An arginine stands on a strand of TssJ, a type VI secretion system lipoprotein from Dyella, and carries its charge into a largely nonpolar site. The surface it belongs to combines strands, a short helical stretch and several loops, and an 80-residue minibinder is modelled against it. Every structure and binding outcome described here is computed, and none is measured.

The target sequence is: MKPFFLTTLRAAMLLTLTMLTGCGAWQTTKDTSTDVSRAIFVAKVKQMHLVIEGRAELNRDERGASLPVAMRVYQLKDAKAFEQATYAQLLHDADRVLKADALSHTDIVLAPQATITLNTPMADNAQYVGVVAFFRDPSHAAWRLVMPKAQWKKTDPVTLSVIGNTLEREGDAP

The starting binder is: GEVLKKYRIIADDDISADLEVIKDGDKKYTIITIKDKKKKETDRFEIPGMSEPENLFWIAEALLMLKGVEDLKYKDFKEV

Structure prediction before any mutation:
Amino acid sequence: MKPFFLTTLRAAMLLTLTMLTGCGAWQTTKDTSTDVSRAIFVAKVKQMHLVIEGRAELNRDERGASLPVAMRVYQLKDAKAFEQATYAQLLHDADRVLKADALSHTDIVLAPQATITLNTPMADNAQYVGVVAFFRDPSHAAWRLVMPKAQWKKTDPVTLSVIGNTLEREGDAP
Amino acid sequence: GEVLKKYRIIADDDISADLEVIKDGDKKYTIITIKDKKKKETDRFEIPGMSEPENLFWIAEALLMLKGVEDLKYKDFKEV
């Protein structure tokens, strides 16, 4: 067998390697499409429709009586400061702690078995909604909740439930 | 509606709370009004039912703390 066949095999290997390099471009295209879709999705949320349901058991005192709870709802540019803040900082020092991130807030008082509906414009530069419930005893409470603005594309309104000392987001509406 | 009881907290020169327990037919509810003279803001909260004065103070204290008020005591909570 002459050297001619070895040259033909090398050319076939080079063509095979060329075909394998195309896979990298495919992955880059997928990443670009994902970013565009995410940006378009977030930009379309115009309203913060938020339903907050207080259950019969709510914010109990030492005698076990259910009490109303003061709550604050923030629209935020970024969630980091809100998530890192202590309960005491959010109650006493929120203006300083959230200075860079907070765009607006709404205060409510939620009573047992009551429902409060918020329907306010979502700020264009809001990226998150942060909610804090100022329970009488925060020590074993779930008193904070953060939601990306994109949550409103999954469910609208977004529904929160407050039961005992726990603030939580309800799942998708039926 | 008929006002059954009124309470007031003067938290500082600029910030105060007024609480009115109201009867309207068979229903009772409480209106909490927080005034901030410096920011020219008035916040109004309606709470169904009637609570013990100590519980009303605790709610008003939380709302005043959110306005930056510190060092409230139950003695600052006055029936008017």

The binder presents its fourth strand and its helix. From the strand, Phe45, Ile47 and Pro48 cover target residues 107 to 109, Pro68 and Ala111. From the helix, Asn55, Trp58, Ile59, Leu63, Met65 and Leu66 span a patch running from the target's Leu67 and Arg136 to its Leu91 and that arginine, Arg72.

The first trial changes the binder's Ile47 to Phe, Met65 to Tyr and Leu66 to Phe. On the target, Ile47 touches Pro68 and Val109, Met65 touches Leu91 and His92, and Leu66 lies against Arg72, Leu91 and Phe134, with a backbone hydrogen bond to Arg72. Placed in the starting design, the substitutions shift predicted binding very unfavorably. No reliable bound arrangement emerges. Three new rings may be too much bulk, but none can be blamed individually.

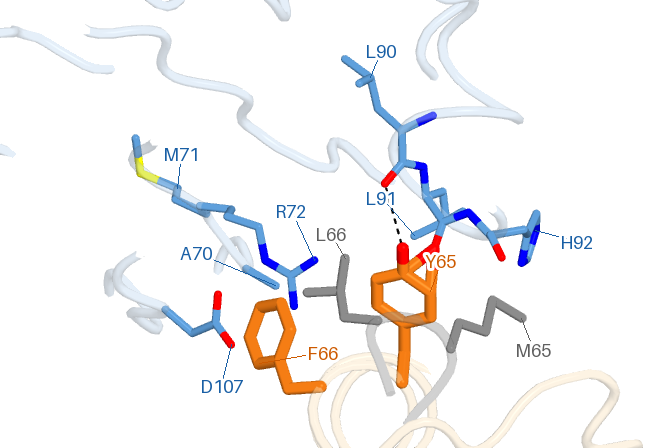
Binder Leu66 to Phe and Met65 to Tyr are shown near target Arg72, Leu91 and His92, with old side chains gray, new ones orange and target residues blue. Here and below, any dashes link polar atoms that lie close in one sampled model; the text goes by what most predictions agree on, which may be fewer bonds.

The second trial changes only Leu66 to Ile, at the same contact with the target's Arg72, Leu91 and Phe134. The variant is expected to fall far short of the starting design in binding. Isoleucine keeps the hydrogen bond and the contacts with Leu91 and Phe134, but touches target Asp107 instead of packing against Arg72. Since the two side chains are isomers, the likely cause is shape: isoleucine branches closer to the backbone.

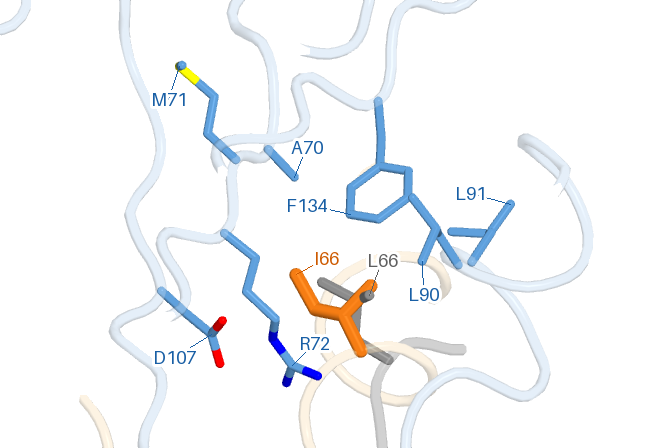
Binder Leu66 to Ile is shown among target Arg72, Leu91, Asp107 and Phe134.

The third trial changes Lys39 to Arg, in a binder loop that has no consistent contact with the target. The substitution is predicted to be about neutral for binding and is not retained. The arginine does form a salt bridge with target Asp95. Such a pair may gain little at the edge of an interface, where water competes for both charges.

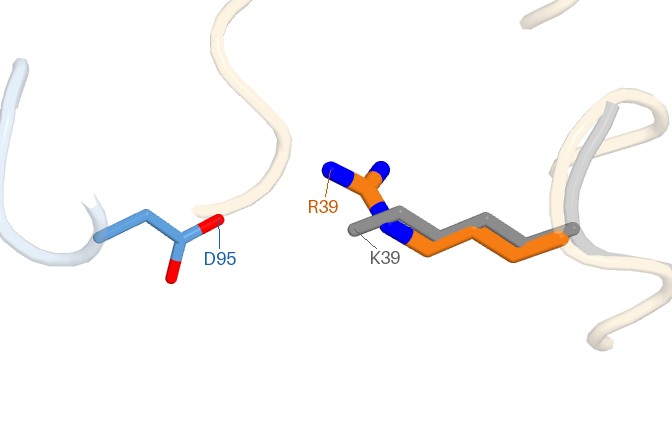
Binder Lys39 to Arg is shown with target Asp95.

The fourth trial combines Phe45 to Leu, Glu52 to Lys and Leu63 to Tyr. Phe45 covers the target's Asp107, Ile108 and Val109, Leu63 also meets Val109, and Glu52 has no lasting partner. Predicted binding deteriorates sharply, and the binder cannot be placed with confidence. Shrinking one neighbor of Val109 while enlarging another could spoil the fit, although the charge reversal may also contribute.

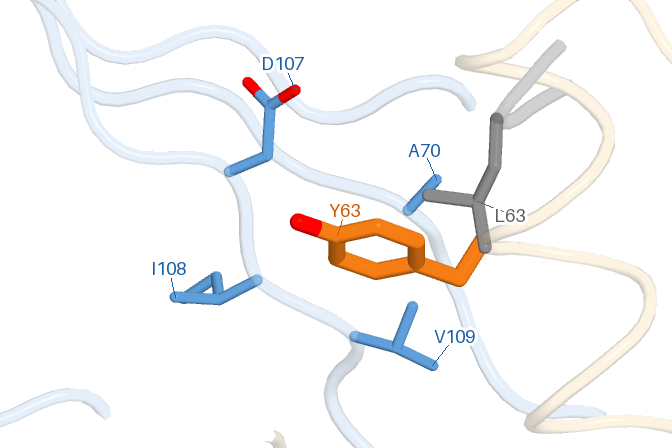
Binder Leu63 to Tyr is shown near target Ala70, Asp107, Ile108 and Val109.

The fifth trial changes Asn55 to Phe, where the binder's helix touches target Leu67. This shifts predicted binding unfavorably. The ring keeps Leu67 and also reaches target Pro68, so the contacts alone do not explain the loss. One possibility is that a small polar residue better suits a position close to the target's charged Asp61.

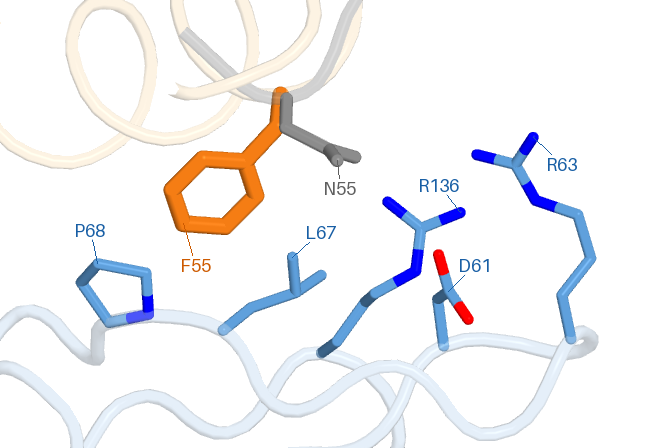
Binder Asn55 to Phe is shown near target Asp61, Leu67 and Pro68.

The sixth trial makes three substitutions in the helix: Ala62 to Thr, Met65 to Gly and Leu66 to Val. Ala62 only grazes the target's Ala70 and Leu91, while Met65 covers Leu91 and His92 and Leu66 meets Arg72, Leu91 and Phe134. The variant is expected to bind far less well than the best design so far, still the starting one. Thr62 reaches Phe134, and binder Glu70 now touches His92, but Gly65 all but lets go of its partners. Val66 keeps Arg72 and Phe134 and exchanges packing on Leu91 for a hydrogen bond between backbones. Lost nonpolar cover over Leu91 is a plausible cause.

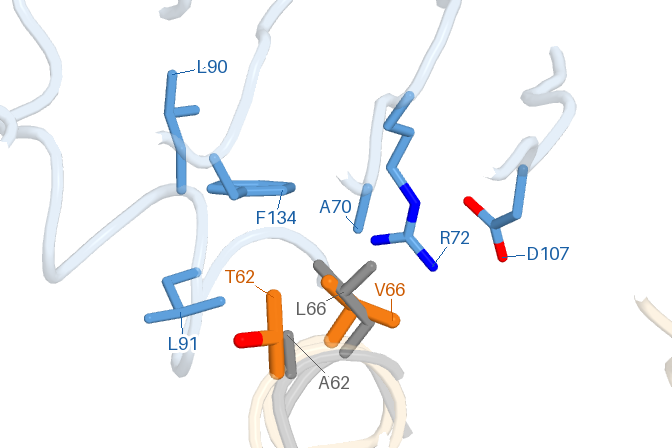
Binder Leu66 to Val and Ala62 to Thr are shown among target Ala70, Arg72, Leu91 and Phe134.

The seventh trial changes Pro48 to Ile, Asn55 to Arg and Leu63 to Met. The original residues touch the target's Ala111, Leu67 and Val109, respectively. The set is predicted to be strongly detrimental to binding. The binder adopts a different orientation, in which Met63 still meets Val109 but neither Ile48 nor Arg55 holds a contact. Losing those two footholds may matter, though their effects cannot be separated.

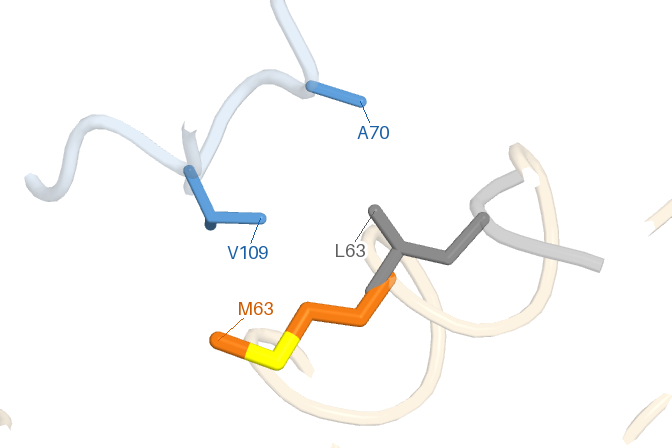
Binder Leu63 to Met is shown with target Ala70 and Val109.

The eighth trial changes Ile59 to Asp, where the binder's helix rests on target Pro68 and Val109. Predicted binding deteriorates. The binder docks differently, and the aspartate only brushes Pro68, Val109 and target Ala111. These nonpolar side chains offer a carboxylate nothing in return for the water it would shed, which probably explains the retreat.

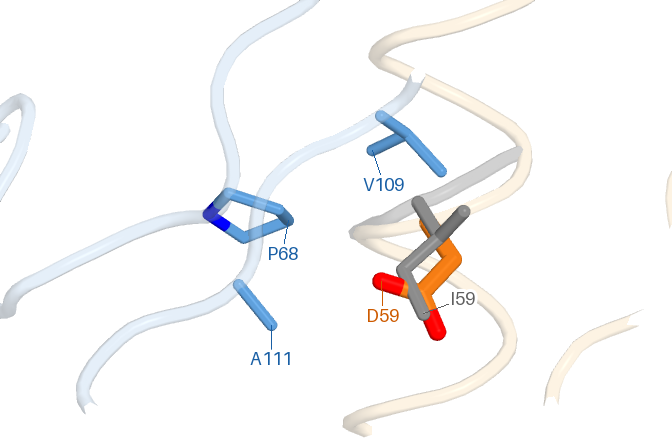
Binder Ile59 to Asp is shown near target Pro68, Val109 and Ala111, with the old binder superimposed on the new pose.

The ninth trial changes Phe45 to Met, replacing the ring that lies across target Asp107, Ile108 and Val109. Predicted binding shifts very unfavorably. Methionine holds only Ile108, and the binder slides. Its Trp58 gains target Pro68 and its Ala62 gains Ala70 and Val109, but Ile47 and Pro48 lose their contacts. The broad, rigid ring seems to keep the binder's strand in place as a flexible chain cannot.

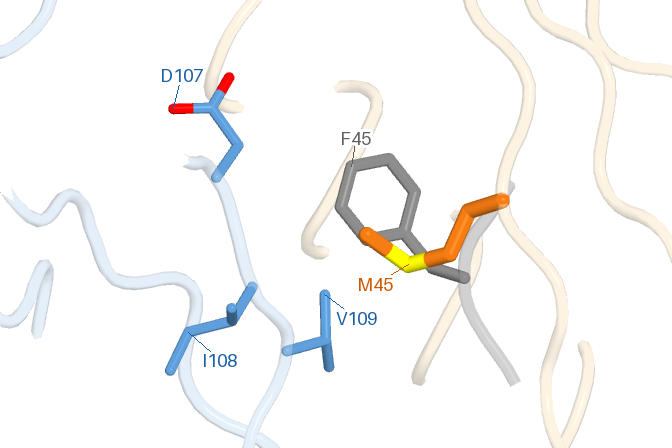
Binder Phe45 to Met is shown against target Asp107, Ile108 and Val109.

The tenth trial combines Phe45 to Lys, Trp58 to Leu and Leu66 to Glu. Phe45 covers target residues 107 to 109, Trp58 lies against target Phe135 and Arg136, and Leu66 occupies the patch beside Arg72. The variant is expected to fall far short of the best design so far in binding. No dependable complex is obtained. Glutamate might seem a natural partner for Arg72, but introducing two charges and removing two rings probably sacrifices too much nonpolar packing.

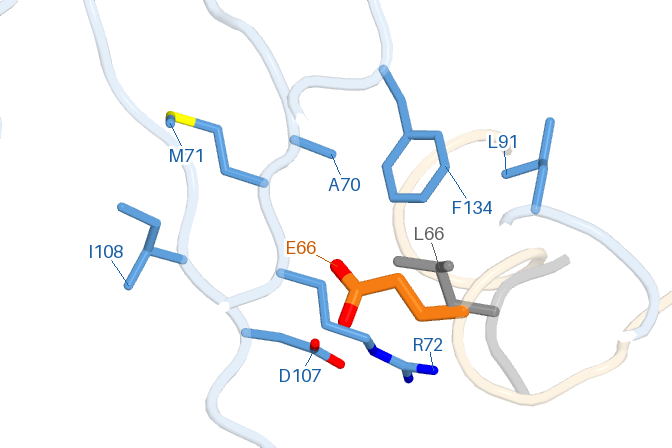
Binder Leu66 to Glu is shown near target Arg72, Leu91 and Phe134, with the variant superimposed on the earlier design's pose.

The eleventh trial changes Phe45 to Leu, Ile47 to Val and Glu52 to Asn. Phe45 and Ile47 share target Val109 and between them reach Asp107, Ile108 and Pro68, while Glu52 has no regular partner. The combination is predicted to be highly detrimental to binding. The binder moves, Leu45 keeps only Val109, and neither Val47 nor Asn52 makes a stable contact. The two smaller strand residues likely leave this surface underfilled.

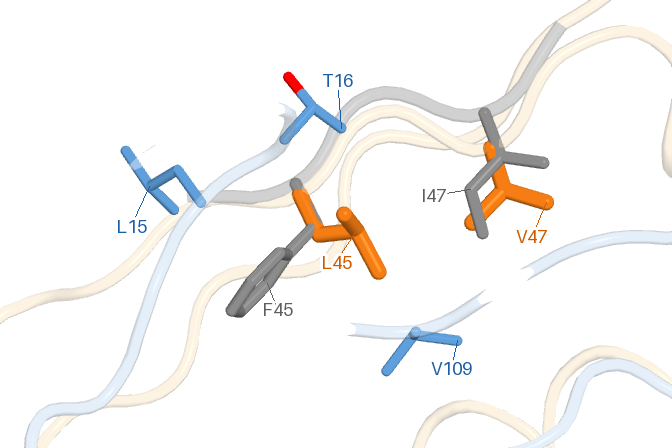
Binder Phe45 to Leu and Ile47 to Val are shown with target Leu15, Thr16 and Val109, the old binder superimposed on the new pose.

The twelfth trial changes Ile59 to Tyr, again over target Pro68 and Val109. Predicted binding deteriorates greatly. Tyrosine keeps both partners and adds target Ala111, but the binder is displaced. Its Glu61 pairs with target Arg136, and its Ala62 and Leu66 gain Val109 and Ala70, while Phe45 loses Ile108 and Val109 and Ile47 loses Pro68. Together with the aspartate result, this suggests that position 59 needs a nonpolar side chain compact enough to leave the strand seated.

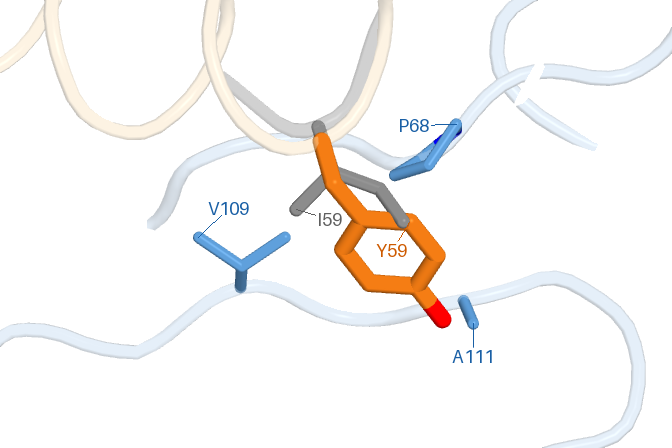
Binder Ile59 to Tyr is shown near target Pro68, Val109 and Ala111, with the old binder superimposed on the new pose.

The thirteenth trial changes Leu63 to Gly, removing a side chain that touches target Val109. This leaves predicted binding about where it was, and leucine is kept. Glycine scarcely reaches Val109, and the binder settles into a shifted position. Its Met50, Glu61 and Ala62 gain the target's Pro112, Arg136 and Pro68, respectively, while its Ile47, Pro48 and Asn55 lose Pro68, Ala111 and Leu67. The gains may offset the losses.

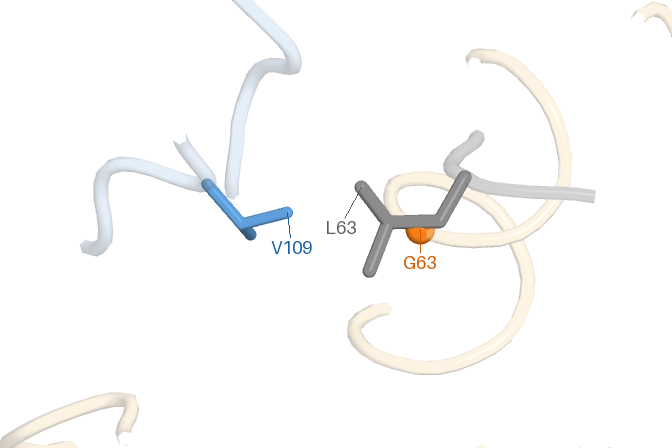
Binder Leu63 to Gly is shown with target Val109, the old binder superimposed on the new pose.

The fourteenth trial combines Lys39 to Asp, Phe45 to Tyr and Leu63 to Ile. Lys39 has no fixed partner, Phe45 spans target residues 107 to 109, and Leu63 meets Val109. The variant is expected to fall short of the best design so far in binding. Asp39 remains unpaired and Ile63 keeps Val109, but Tyr45 loses Asp107 and Ile108. The added hydroxyl may disturb the seating of the ring, although this trial does not isolate it.

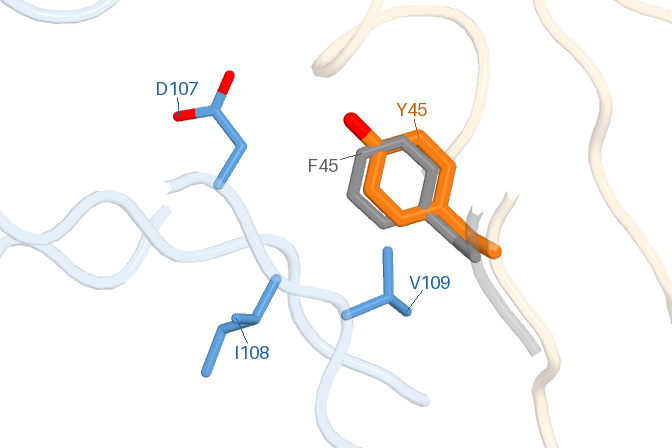
Binder Phe45 to Tyr is shown against target Asp107, Ile108 and Val109.

The fifteenth trial changes Leu66 to Val alone, beside the target's Arg72, Leu91 and Phe134. The substitution is predicted to be severely detrimental to binding. Valine still touches Arg72 and Phe134, and binder Leu63 gains target Ala70. However, the hydrogen bond to Arg72 disappears, and a hydrogen bond between backbones replaces the packing on Leu91. This substitution could by itself account for the sixth trial's loss. Like isoleucine, valine branches early and appears unable to pack against all of leucine's partners at once.

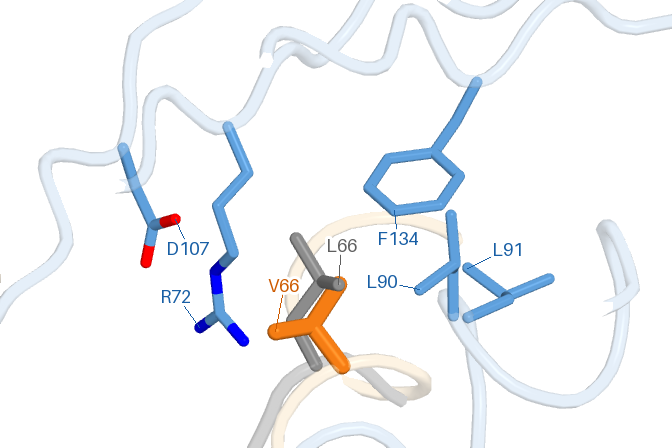
Binder Leu66 to Val is shown among target Arg72, Leu91 and Phe134.

The sixteenth trial changes Ala62 to Ile, where the binder's methyl group hardly reaches target Ala70 and Leu91. Predicted binding improves, and the variant becomes the best design so far. Isoleucine packs against both residues and against target Phe134. It probably fills a nonpolar gap without displacing its neighbors. Threonine also reaches Phe134 in the sixth trial, but the accompanying substitutions there obscure its effect.

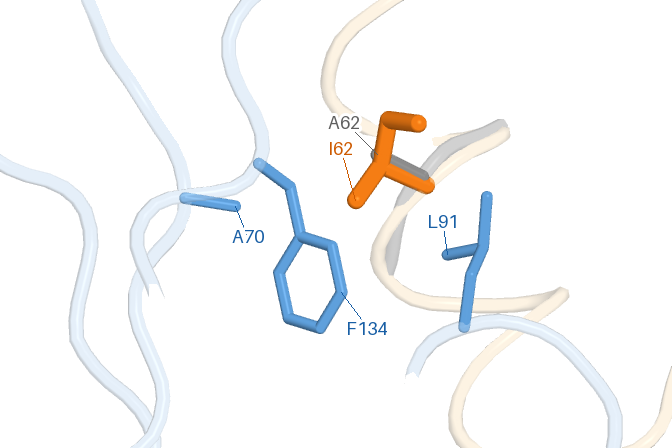
Binder Ala62 to Ile is shown among target Ala70, Leu91 and Phe134.

The seventeenth trial keeps Ile62 and adds Ile15 to Leu, Met50 to Val and Trp58 to Tyr. Ile15 and Met50 have no persistent contact with the target, while Trp58 rests against its Phe135 and Arg136. Placed in the best design so far, the substitutions shift predicted binding favorably, and all three are carried forward. Tyr58 keeps tryptophan's partners, adds target Leu67, and forms hydrogen bonds to target Asn59 and the backbone of Phe134 and Arg136. Binder Asn55 also gains a hydrogen bond to target Asp61. Since Leu15 and Val50 remain unengaged, tyrosine is the likeliest source of the gain, although indirect effects of the other two cannot be excluded.

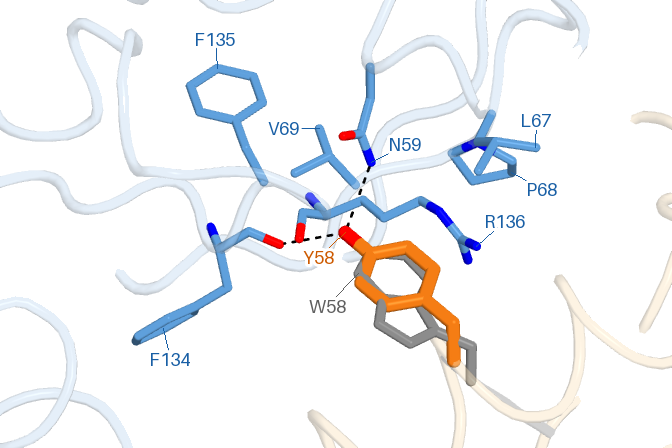
Binder Trp58 to Tyr is shown among target Asn59, Leu67, Phe134, Phe135 and Arg136.

This design, carrying Leu15, Val50, Tyr58 and Ile62, is the best overall. Its interface is modelled with confidence, and it is predicted to bind far better than the starting design.

Its sequence is: GEVLKKYRIIADDDLSADLEVIKDGDKKYTIITIKDKKKKETDRFEIPGVSEPENLFYIAEILLMLKGVEDLKYKDFKEV

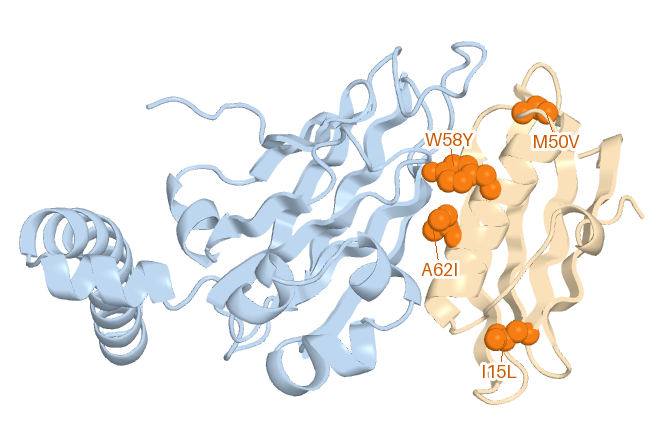
The whole final complex is shown with the target pale blue, the binder pale orange and the side chains that differ from the start as orange spheres.

For this target, the predictions favor closely fitted nonpolar packing with hydrogen bonds along the loops. On the binder's strand, they favor Phe45 across target residues 107 to 109, supported by Ile47 and Pro48. On the helix, they favor compact Ile59 over target Pro68 and Val109, Ile62 in the space between Ala70, Leu91 and Phe134, and Leu66 against Arg72, Leu91 and Phe134. Met65 covers target Leu91 and His92, though it is never varied alone. Toward the target's loops, the preferred design has a small polar Asn55 and, at 58, a tyrosine that can both pack and form hydrogen bonds.

Binder position 63 tolerates losing its side chain, and a salt bridge from position 39 brings no clear predicted benefit. The predictions argue against replacing the phenylalanine at 45, early branching at 66, a negative charge or a large ring at 59, and phenylalanine at 55. Added bulk is favored where it appears to fill a gap while the existing contacts stay in place.